User: Which surface of the target does this minibinder cover? The target is a RelE/StbE family mRNA interferase toxin from Candidatus Taylorbacteria.

Target: MIQKKAAKQQAIFSRNPFHPSLNSEEIAPKERAIWTFRVDRKYRIAFRFVDGRTVLLLTVGPHDWIYKLFR

Starting binder: MFKEDLKELAKEVKKIYDETKEEARKNGFSEKELAEAFYKNSKKPREKYAEIKKKYPEEAEDYSWLRVELYTPKQVLKAFIALIQLFQ

In silico complex, binder last:
Amino acid sequence: MIQKKAAKQQAIFSRNPFHPSLNSEEIAPKERAIWTFRVDRKYRIAFRFVDGRTVLLLTVGPHDWIYKLFR
Amino acid sequence: MFKEDLKELAKEVKKIYDETKEEARKNGFSEKELAEAFYKNSKKPREKYAEIKKKYPEEAEDYSWLRVELYTPKQVLKAFIALIQLFQ
Repeated sequence: MIQKKAAKQQAIFSRNPFHPSLNSEEIAPKERAIWTFRVDRKYRIAFRFVDGRTVLLLTVGPHDWIYKLFR
Repeated sequence: MFKEDLKELAKEVKKIYDETKEEARKNGFSEKELAEAFYKNSKKPREKYAEIKKKYPEEAEDYSWLRVELYTPKQVLKAFIALIQLFQ
């Protein structure tokens, strides 16, 4: 279930990481350059940009948990 | 060269972003107001990127997410923040 929703959102992400449905956000602290995008109402994937073509996917988890993890 | 032009663009954008953040702090801007102010202040960098894309169309394909000429103010802010981060 979550894997199917993650695959859908990841396909959208591949075409445009700033697509509105992803709600891609930079999270604090800003010096870490960590972003999240939305998988569903509860879960997000954390990532960072590596270069023009490449992002590094870091983890998946509930929104508040990710925020606390990178604090 | 594309990377050099993009690095110079990132420097310009960082200066504007820093200035816009200070404006936002002084005036108590909401997130929406910050994005709108940055959009206004970044018109020349957006036009400059359009020219860089014309000059180096194949290399710009690697940066397809940097579609600032088509983006809303919120998207422009996010895309340019990502550009700054790549050249920190």

Advisor: It covers a patch of strands and loops bearing the target's aromatic Phe18, Trp35 and Phe49, bordered by Asn16, Glu26, Gly52 and Arg53. The binder meets it with helix 3, helix 4 and the loop between them. All structures and outcomes here are computational predictions, not experimental measurements. Mutated residues are always the binder's, and the partners they touch are the target's.

User: The first trial makes Asp62Asn and Tyr71Leu. What happens?

Advisor: Asp62, in helix 3, lies against Arg53, forming a salt bridge and a backbone hydrogen bond. Tyr71, in the loop, hydrogen-bonds to Asn16 and rests on Phe18. The pair ranks worse than the start, and the binder cannot be reliably placed. Losing either the charge or the phenol ring could be responsible.

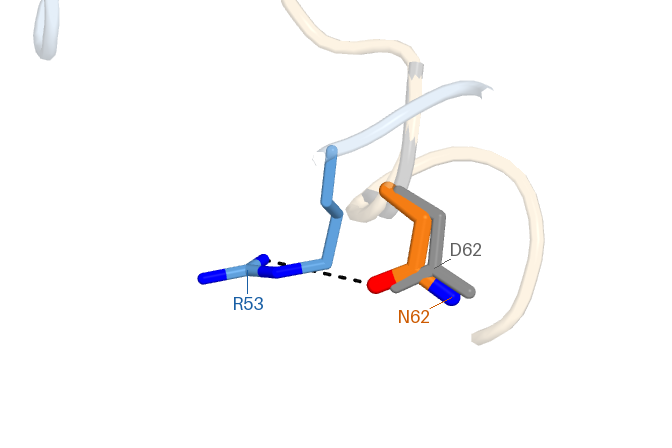
Asp62Asn beside Arg53, with the old side chain gray, the new one orange and the target blue. Dashes in these pictures mark polar contacts in a single prediction; some don't hold up in repeat predictions, and the text doesn't count them.

User: What about Asp62Gln, Lys78Trp and Leu86His?

Advisor: Besides Asp62, this changes helix 4, where Lys78 lies across Phe18 and Trp35 and hydrogen-bonds to the Ser24 backbone, and Leu86 sits against Phe49, Val50 and Asp51. The result is a predicted loss, with no dependable binding geometry. Tryptophan may crowd its neighbours, and histidine may be too polar for its spot.

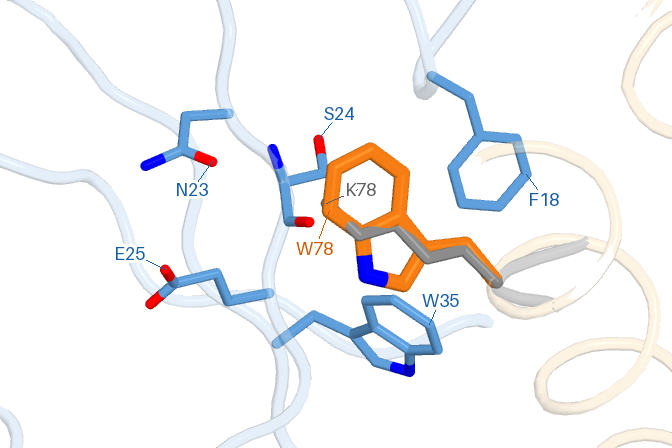
Lys78Trp, overlaid on the starting pose, near Phe18, Ser24 and Trp35.

User: And Gln75Glu, Lys78Ile and Gln85Tyr?

Advisor: Along helix 4, Gln75 hydrogen-bonds to the Phe18 backbone, Lys78 reaches Ser24, and Gln85 hydrogen-bonds to Glu26 and Trp35 while touching Ala33. This ranks far worse, and the arrangement becomes uncertain. Each replacement removes or repositions a hydrogen-bond donor, which may explain it.

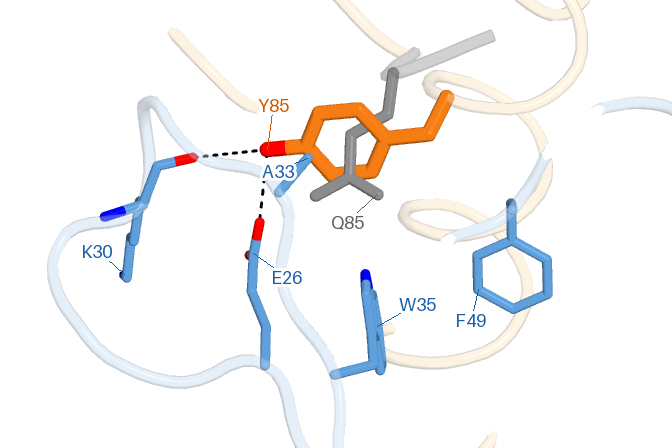
Gln85Tyr near Glu26, Ala33 and Trp35.

User: How do Tyr63Thr and Gln85His fare?

Advisor: Tyr63, in the loop, covers Gly52, while Gln85 links Glu26 and Trp35. The combination is predicted to be deleterious and yields no trustworthy complex. Threonine offers less surface than tyrosine, and histidine may not reproduce glutamine's bonding geometry.

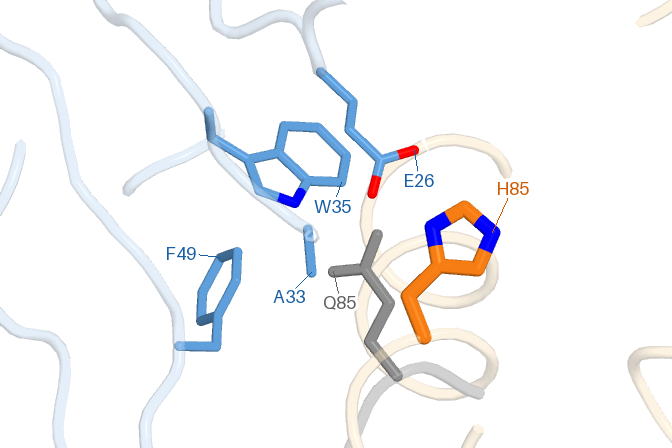
Gln85His near Glu26, Ala33 and Trp35.

User: Next are Tyr63His, Tyr71Gly and Gln75Glu.

Advisor: Tyr63 touches Gly52, Tyr71 touches Asn16 and Phe18, and Gln75 bonds to the Phe18 backbone. A large predicted loss follows, with the binder's position unresolved. Glycine removes a whole side chain and could loosen the loop, though the other mutations may contribute.

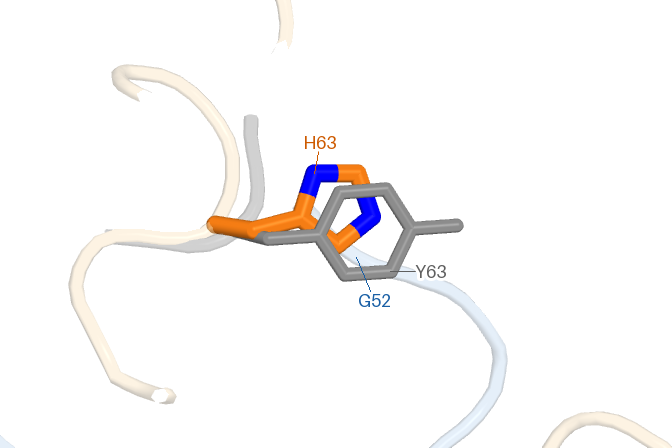
Tyr63His, overlaid on the starting pose, beside Gly52.

User: What do Tyr71Phe and Leu86Glu do?

Advisor: Tyr71 bonds to Asn16, and Leu86 lies against Phe49, Val50 and Asp51. The variant ranks much worse, without a reliable fit. Phenylalanine lacks the hydroxyl, and glutamate would put a negative charge beside nonpolar residues and the acidic Asp51, a plausible mismatch.

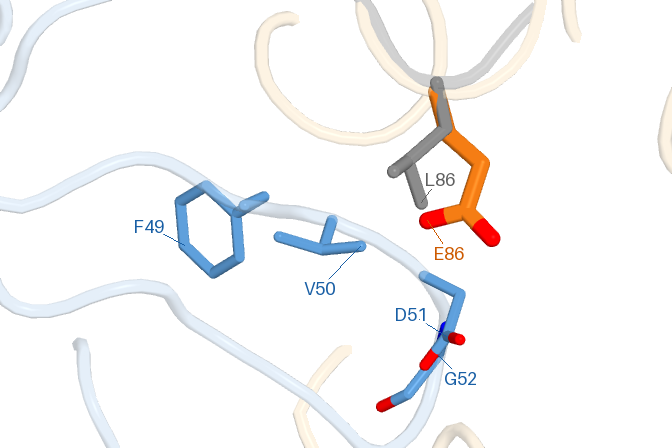
Leu86Glu, overlaid on the starting pose, near Phe49, Val50 and Asp51.

User: How about Tyr71Gln, Lys78Tyr and Ile81Tyr?

Advisor: Tyr71 and Lys78 both rest on Phe18, and Lys78 and Ile81, in helix 4, both touch Trp35. This is predicted to be strongly deleterious, and no clear binding mode emerges. The added rings might crowd each other around Trp35.

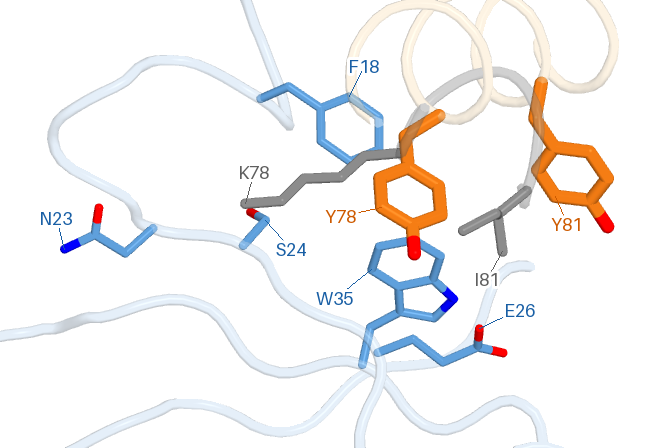
Lys78Tyr and Ile81Tyr near Phe18, Ser24 and Trp35.

User: And Tyr17Phe, Tyr71Phe and Lys78Phe?

Advisor: Tyr17, in helix 1, only grazes Lys30, while Tyr71 bonds to Asn16 and Lys78 to Ser24. The predicted loss is large and the placement unreliable, so the start remains the current lead. Phenylalanine side chains cannot make those hydrogen bonds, suggesting that nonpolar surface alone is not enough.

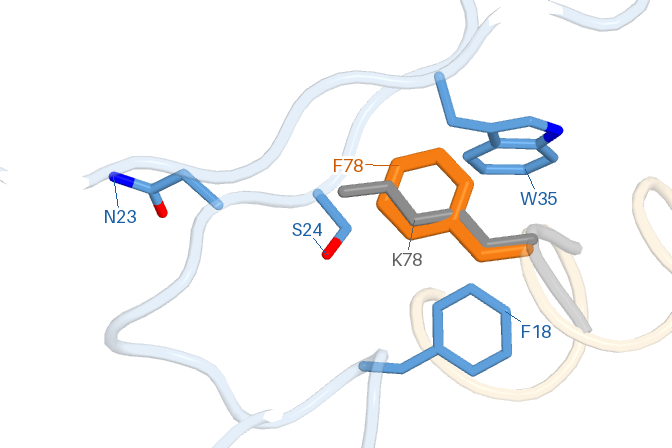
Lys78Phe near Phe18, Ser24 and Trp35.

User: What comes of Asp62Asn with Leu86Ile?

Advisor: Asp62 holds the salt bridge to Arg53, and Leu86 meets Phe49, Val50 and Asp51. This is a large predicted gain, and both mutations carry forward into the current lead.

Asn62 touches and hydrogen-bonds to Arg53 without a salt bridge, and Ile86 keeps leucine's partners. The binder's Tyr63 gains a hydrogen bond to the Gly52 backbone, while its Tyr71 loses Asn16 and Phe18, and its Gln75 loses the Phe18 backbone bond. Isoleucine's branching may seat this edge better, but neither mutation is tested alone. Since Asp62Asn also appears in the first trial, its partner mutation seems to matter.

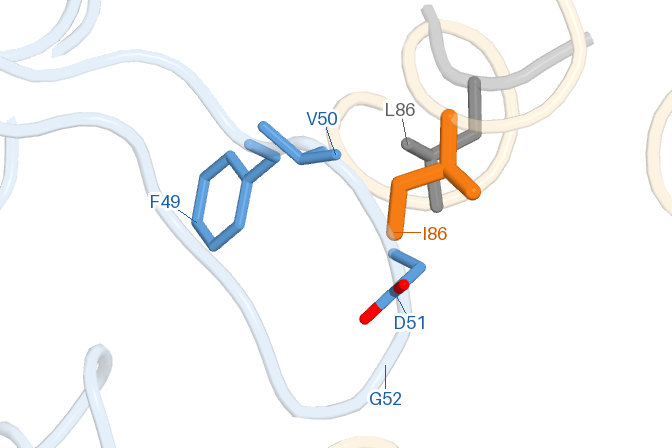
Leu86Ile near Phe49, Val50, Asp51 and Gly52.

User: On that design, what about Tyr49Phe and Leu70Lys?

Advisor: Neither Tyr49, in helix 2, nor Leu70, in the loop, touches the target consistently. The pair ranks far worse. The replacements also stay clear, and the binder's Tyr71 and Gln75 even recover their original contacts. The interface does not explain this loss; the binder's own packing may be disturbed.

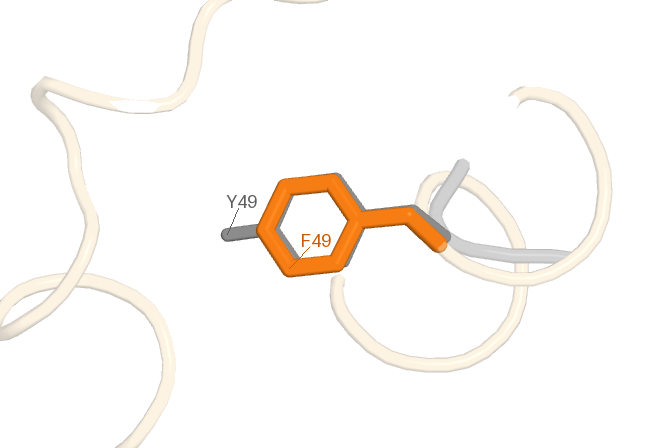
Tyr49Phe, with no target residue close enough to draw.

User: And Leu34Phe, Thr72Ser and Gln75Met?

Advisor: Leu34, in helix 2, and Thr72, in the loop, have no lasting target partners, and Gln75 now only brushes Phe18. The set is predicted to be neutral, so the current lead stays. Met75 settles against Phe18, but the binder's Ala79 loses its contact with that ring, perhaps an even trade.

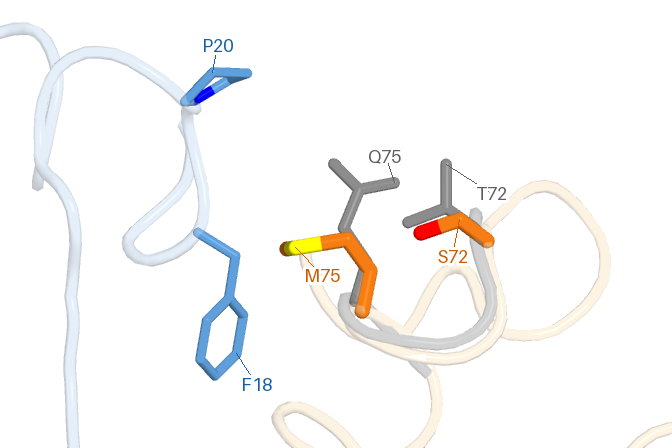
Gln75Met and Thr72Ser, with the target's Phe18 and Pro20.

User: What about Lys53Gln, Val68Thr and Gln75Met?

Advisor: The binder's Lys53, in helix 2, and Val68, in the loop, make no regular contact, while Gln75 skims Phe18. This ranks better and becomes the current lead, with all three mutations kept.

Gln53 and Thr68 stay off the target, and Met75 lightly touches Phe18 and Pro20. The binder's Tyr63 now reaches Asp51, and its Tyr71 regains the Asn16 hydrogen bond. The loop may be better positioned, but methionine cannot take the credit, since it also appears in the neutral trial.

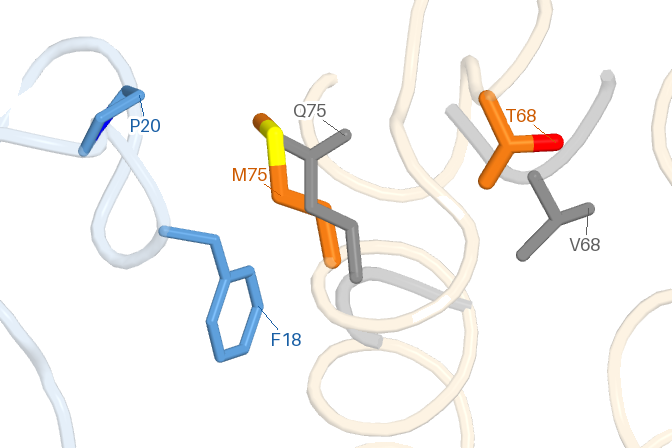
Gln75Met and Val68Thr, with the target's Phe18 and Pro20.

User: How do Lys78Leu, Ala79Leu and Gln85Arg compare?

Advisor: Lys78 touches Phe18 and Trp35 and bonds to Ser24, neighbouring Ala79 rests on Phe18, and Gln85 bonds to Glu26 and Trp35. The change is predicted to be highly deleterious.

Both leucines keep the aromatic contacts and Arg85 forms a salt bridge with Glu26, but the side-chain hydrogen bonds to Ser24 and Trp35 disappear. The binder shifts: its Ser64 and Trp65 gain contacts around the target's Phe49 to Gly52, while its Asn62 leaves Arg53 and its Tyr63 leaves Asp51. Extra bulk may displace helix 4, at a cost the new contacts do not repay.

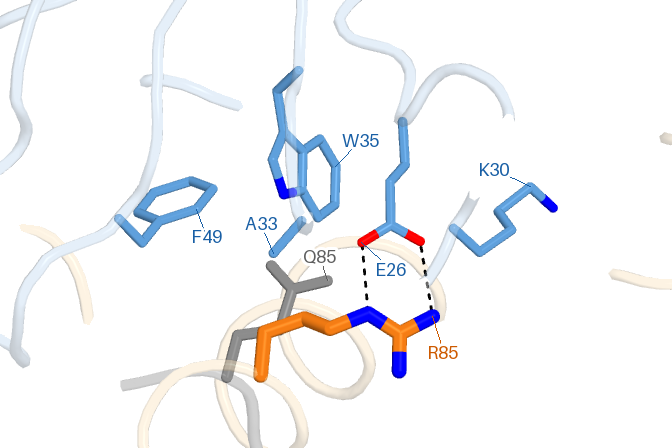
Gln85Arg near Glu26, Ala33 and Trp35.

User: Next come Trp65Met, Met75Gln and Gln85Val.

Advisor: Trp65, in the loop, spans Pro17, Phe18 and Gly52 and hydrogen-bonds to the Gly52 backbone. Met75 grazes Phe18 and Pro20, and Gln85 bonds to Glu26 and Trp35. The predicted loss is large, with no dependable geometry. Methionine and valine lack the old hydrogen-bond donors, a likelier cause than restoring Gln75.

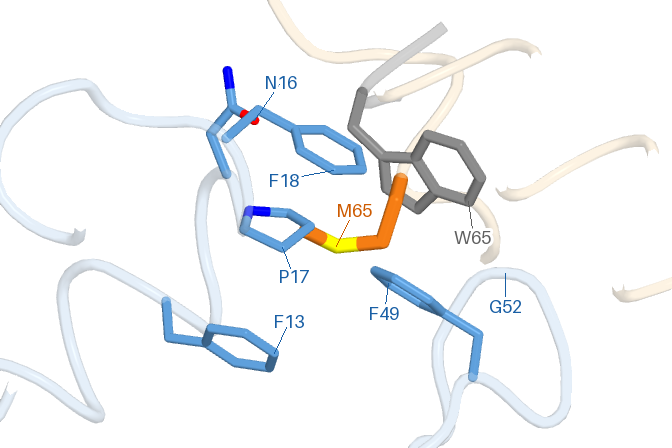
Trp65Met, overlaid on the current lead's pose, near Pro17, Phe18 and Gly52.

User: And Ser64Glu, Trp65His and Tyr71Asn?

Advisor: In the loop, Ser64 brushes Arg15, Trp65 covers Pro17, Phe18 and Gly52, and Tyr71 bonds to Asn16. This ranks far below the current lead, and its placement is unclear. Histidine and asparagine can hydrogen-bond but may lack the necessary reach and surface.

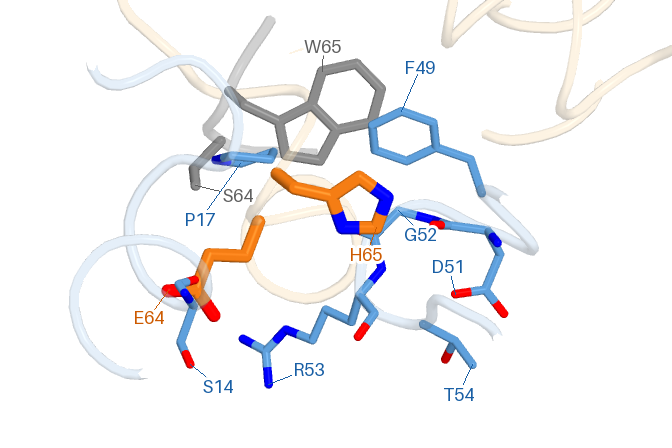
Trp65His and Ser64Glu, overlaid on the current lead's pose, near Pro17, Gly52 and Arg53.

User: What follows from Tyr71Asp and Ala82Gly?

Advisor: Tyr71 bonds to Asn16, and Ala82, in helix 4, nestles against Phe18 and Phe49. A large predicted loss results. Asp71 has no stable partner, and Gly82 only skims Trp35 and Phe49. Aspartate is probably too short, while glycine removes a well-placed methyl group and may weaken the helix.

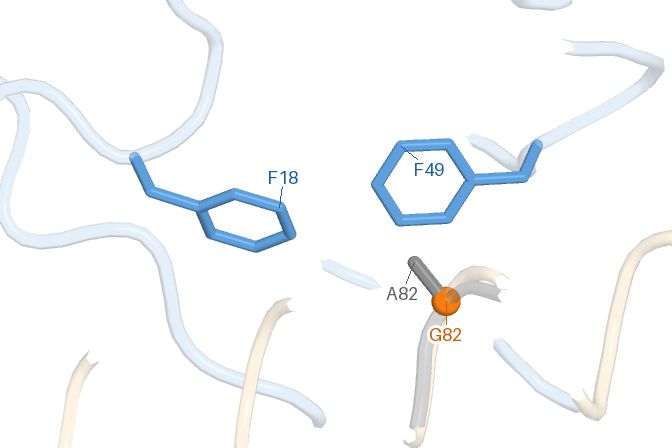
Ala82Gly beside Phe18 and Phe49.

User: How about Asn62Pro and Tyr63His?

Advisor: Asn62 touches and bonds to Arg53, while Tyr63 covers Asp51 and Gly52 and bonds to the Gly52 backbone. The pair ranks much worse, giving no credible complex. Proline cannot donate a hydrogen bond and may distort helix 3, and histidine may fall short of tyrosine's reach.

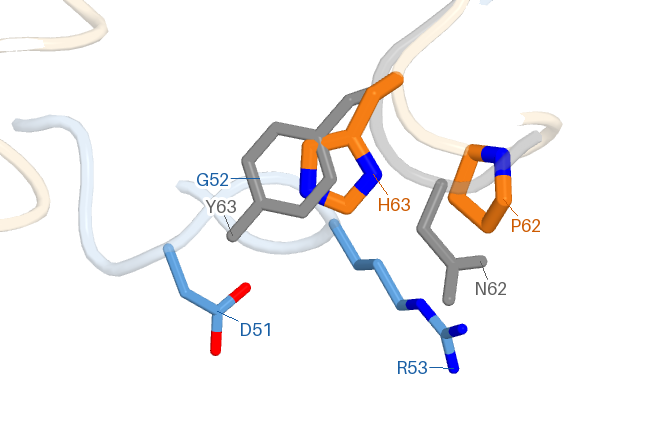
Tyr63His and Asn62Pro near Asp51, Gly52 and Arg53.

User: And Glu61Asp, Ala79Ile and Ala82Pro?

Advisor: Glu61, in helix 3, just reaches Arg53. Ala79 rests on Phe18, and Ala82 on Phe18 and Phe49. This is predicted to be strongly deleterious, leaving the fit uncertain. Isoleucine may be too bulky, and proline could kink helix 4.

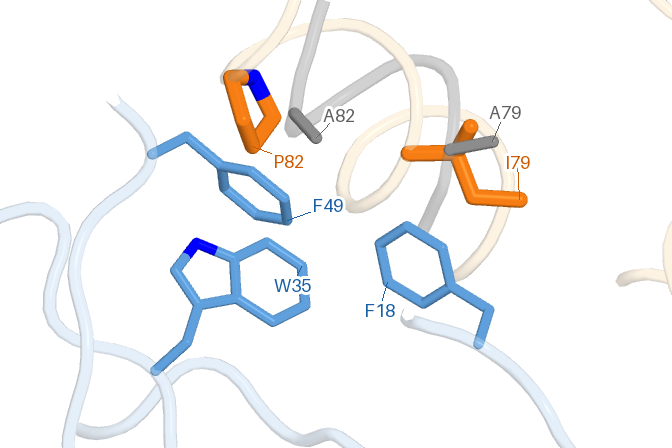
Ala82Pro and Ala79Ile near Phe18, Trp35 and Phe49.

User: Which design is best overall?

Advisor: The one carrying Lys53Gln, Asp62Asn, Val68Thr, Gln75Met and Leu86Ile. It ranks far better than the start, and its interface is predicted with confidence.

Final binder: MFKEDLKELAKEVKKIYDETKEEARKNGFSEKELAEAFYKNSKKPREKYAEIQKKYPEEAENYSWLRTELYTPKMVLKAFIALIQIFQ

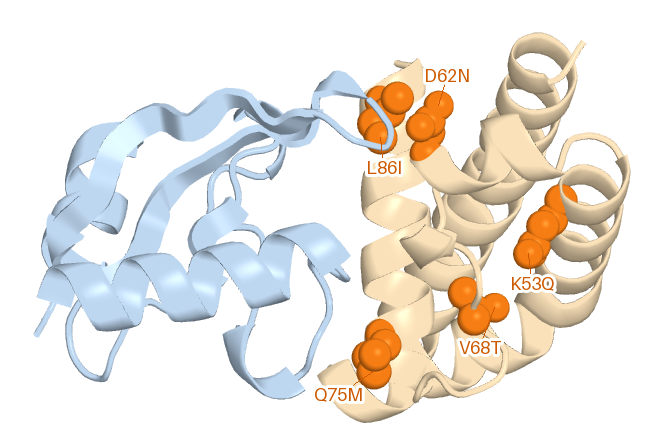
The final complex, with the target pale blue, the binder pale orange and the side chains that differ from the start as orange spheres.

User: So what does this target want from a binder?

Advisor: Every trial combines mutations, so individual preferences are inferences. The predictions favor a helix fitted closely to the target's Phe18, Trp35 and Phe49. On the binder, that means small alanines at 79 and 82, and aliphatic side chains such as isoleucine at 81 and 86. Lys78 and Gln85 combine packing with hydrogen bonds, lysine to Ser24 and glutamine to Glu26 and Trp35.

In the binder's loop, they favor large aromatics that can hydrogen-bond: Tyr63 and Trp65 at the Gly52 backbone, and Tyr71 toward Asn16. A neutral Asn62 suits Arg53 when paired with Ile86, so that salt bridge appears dispensable.

They disfavor sets that shrink those aromatics, replace Lys78 or Gln85, enlarge Ala79, put histidine or glutamate at 86, or introduce proline or glycine at the interface. Positions away from the target also need care, since changes there accompany both a predicted gain and a large predicted loss.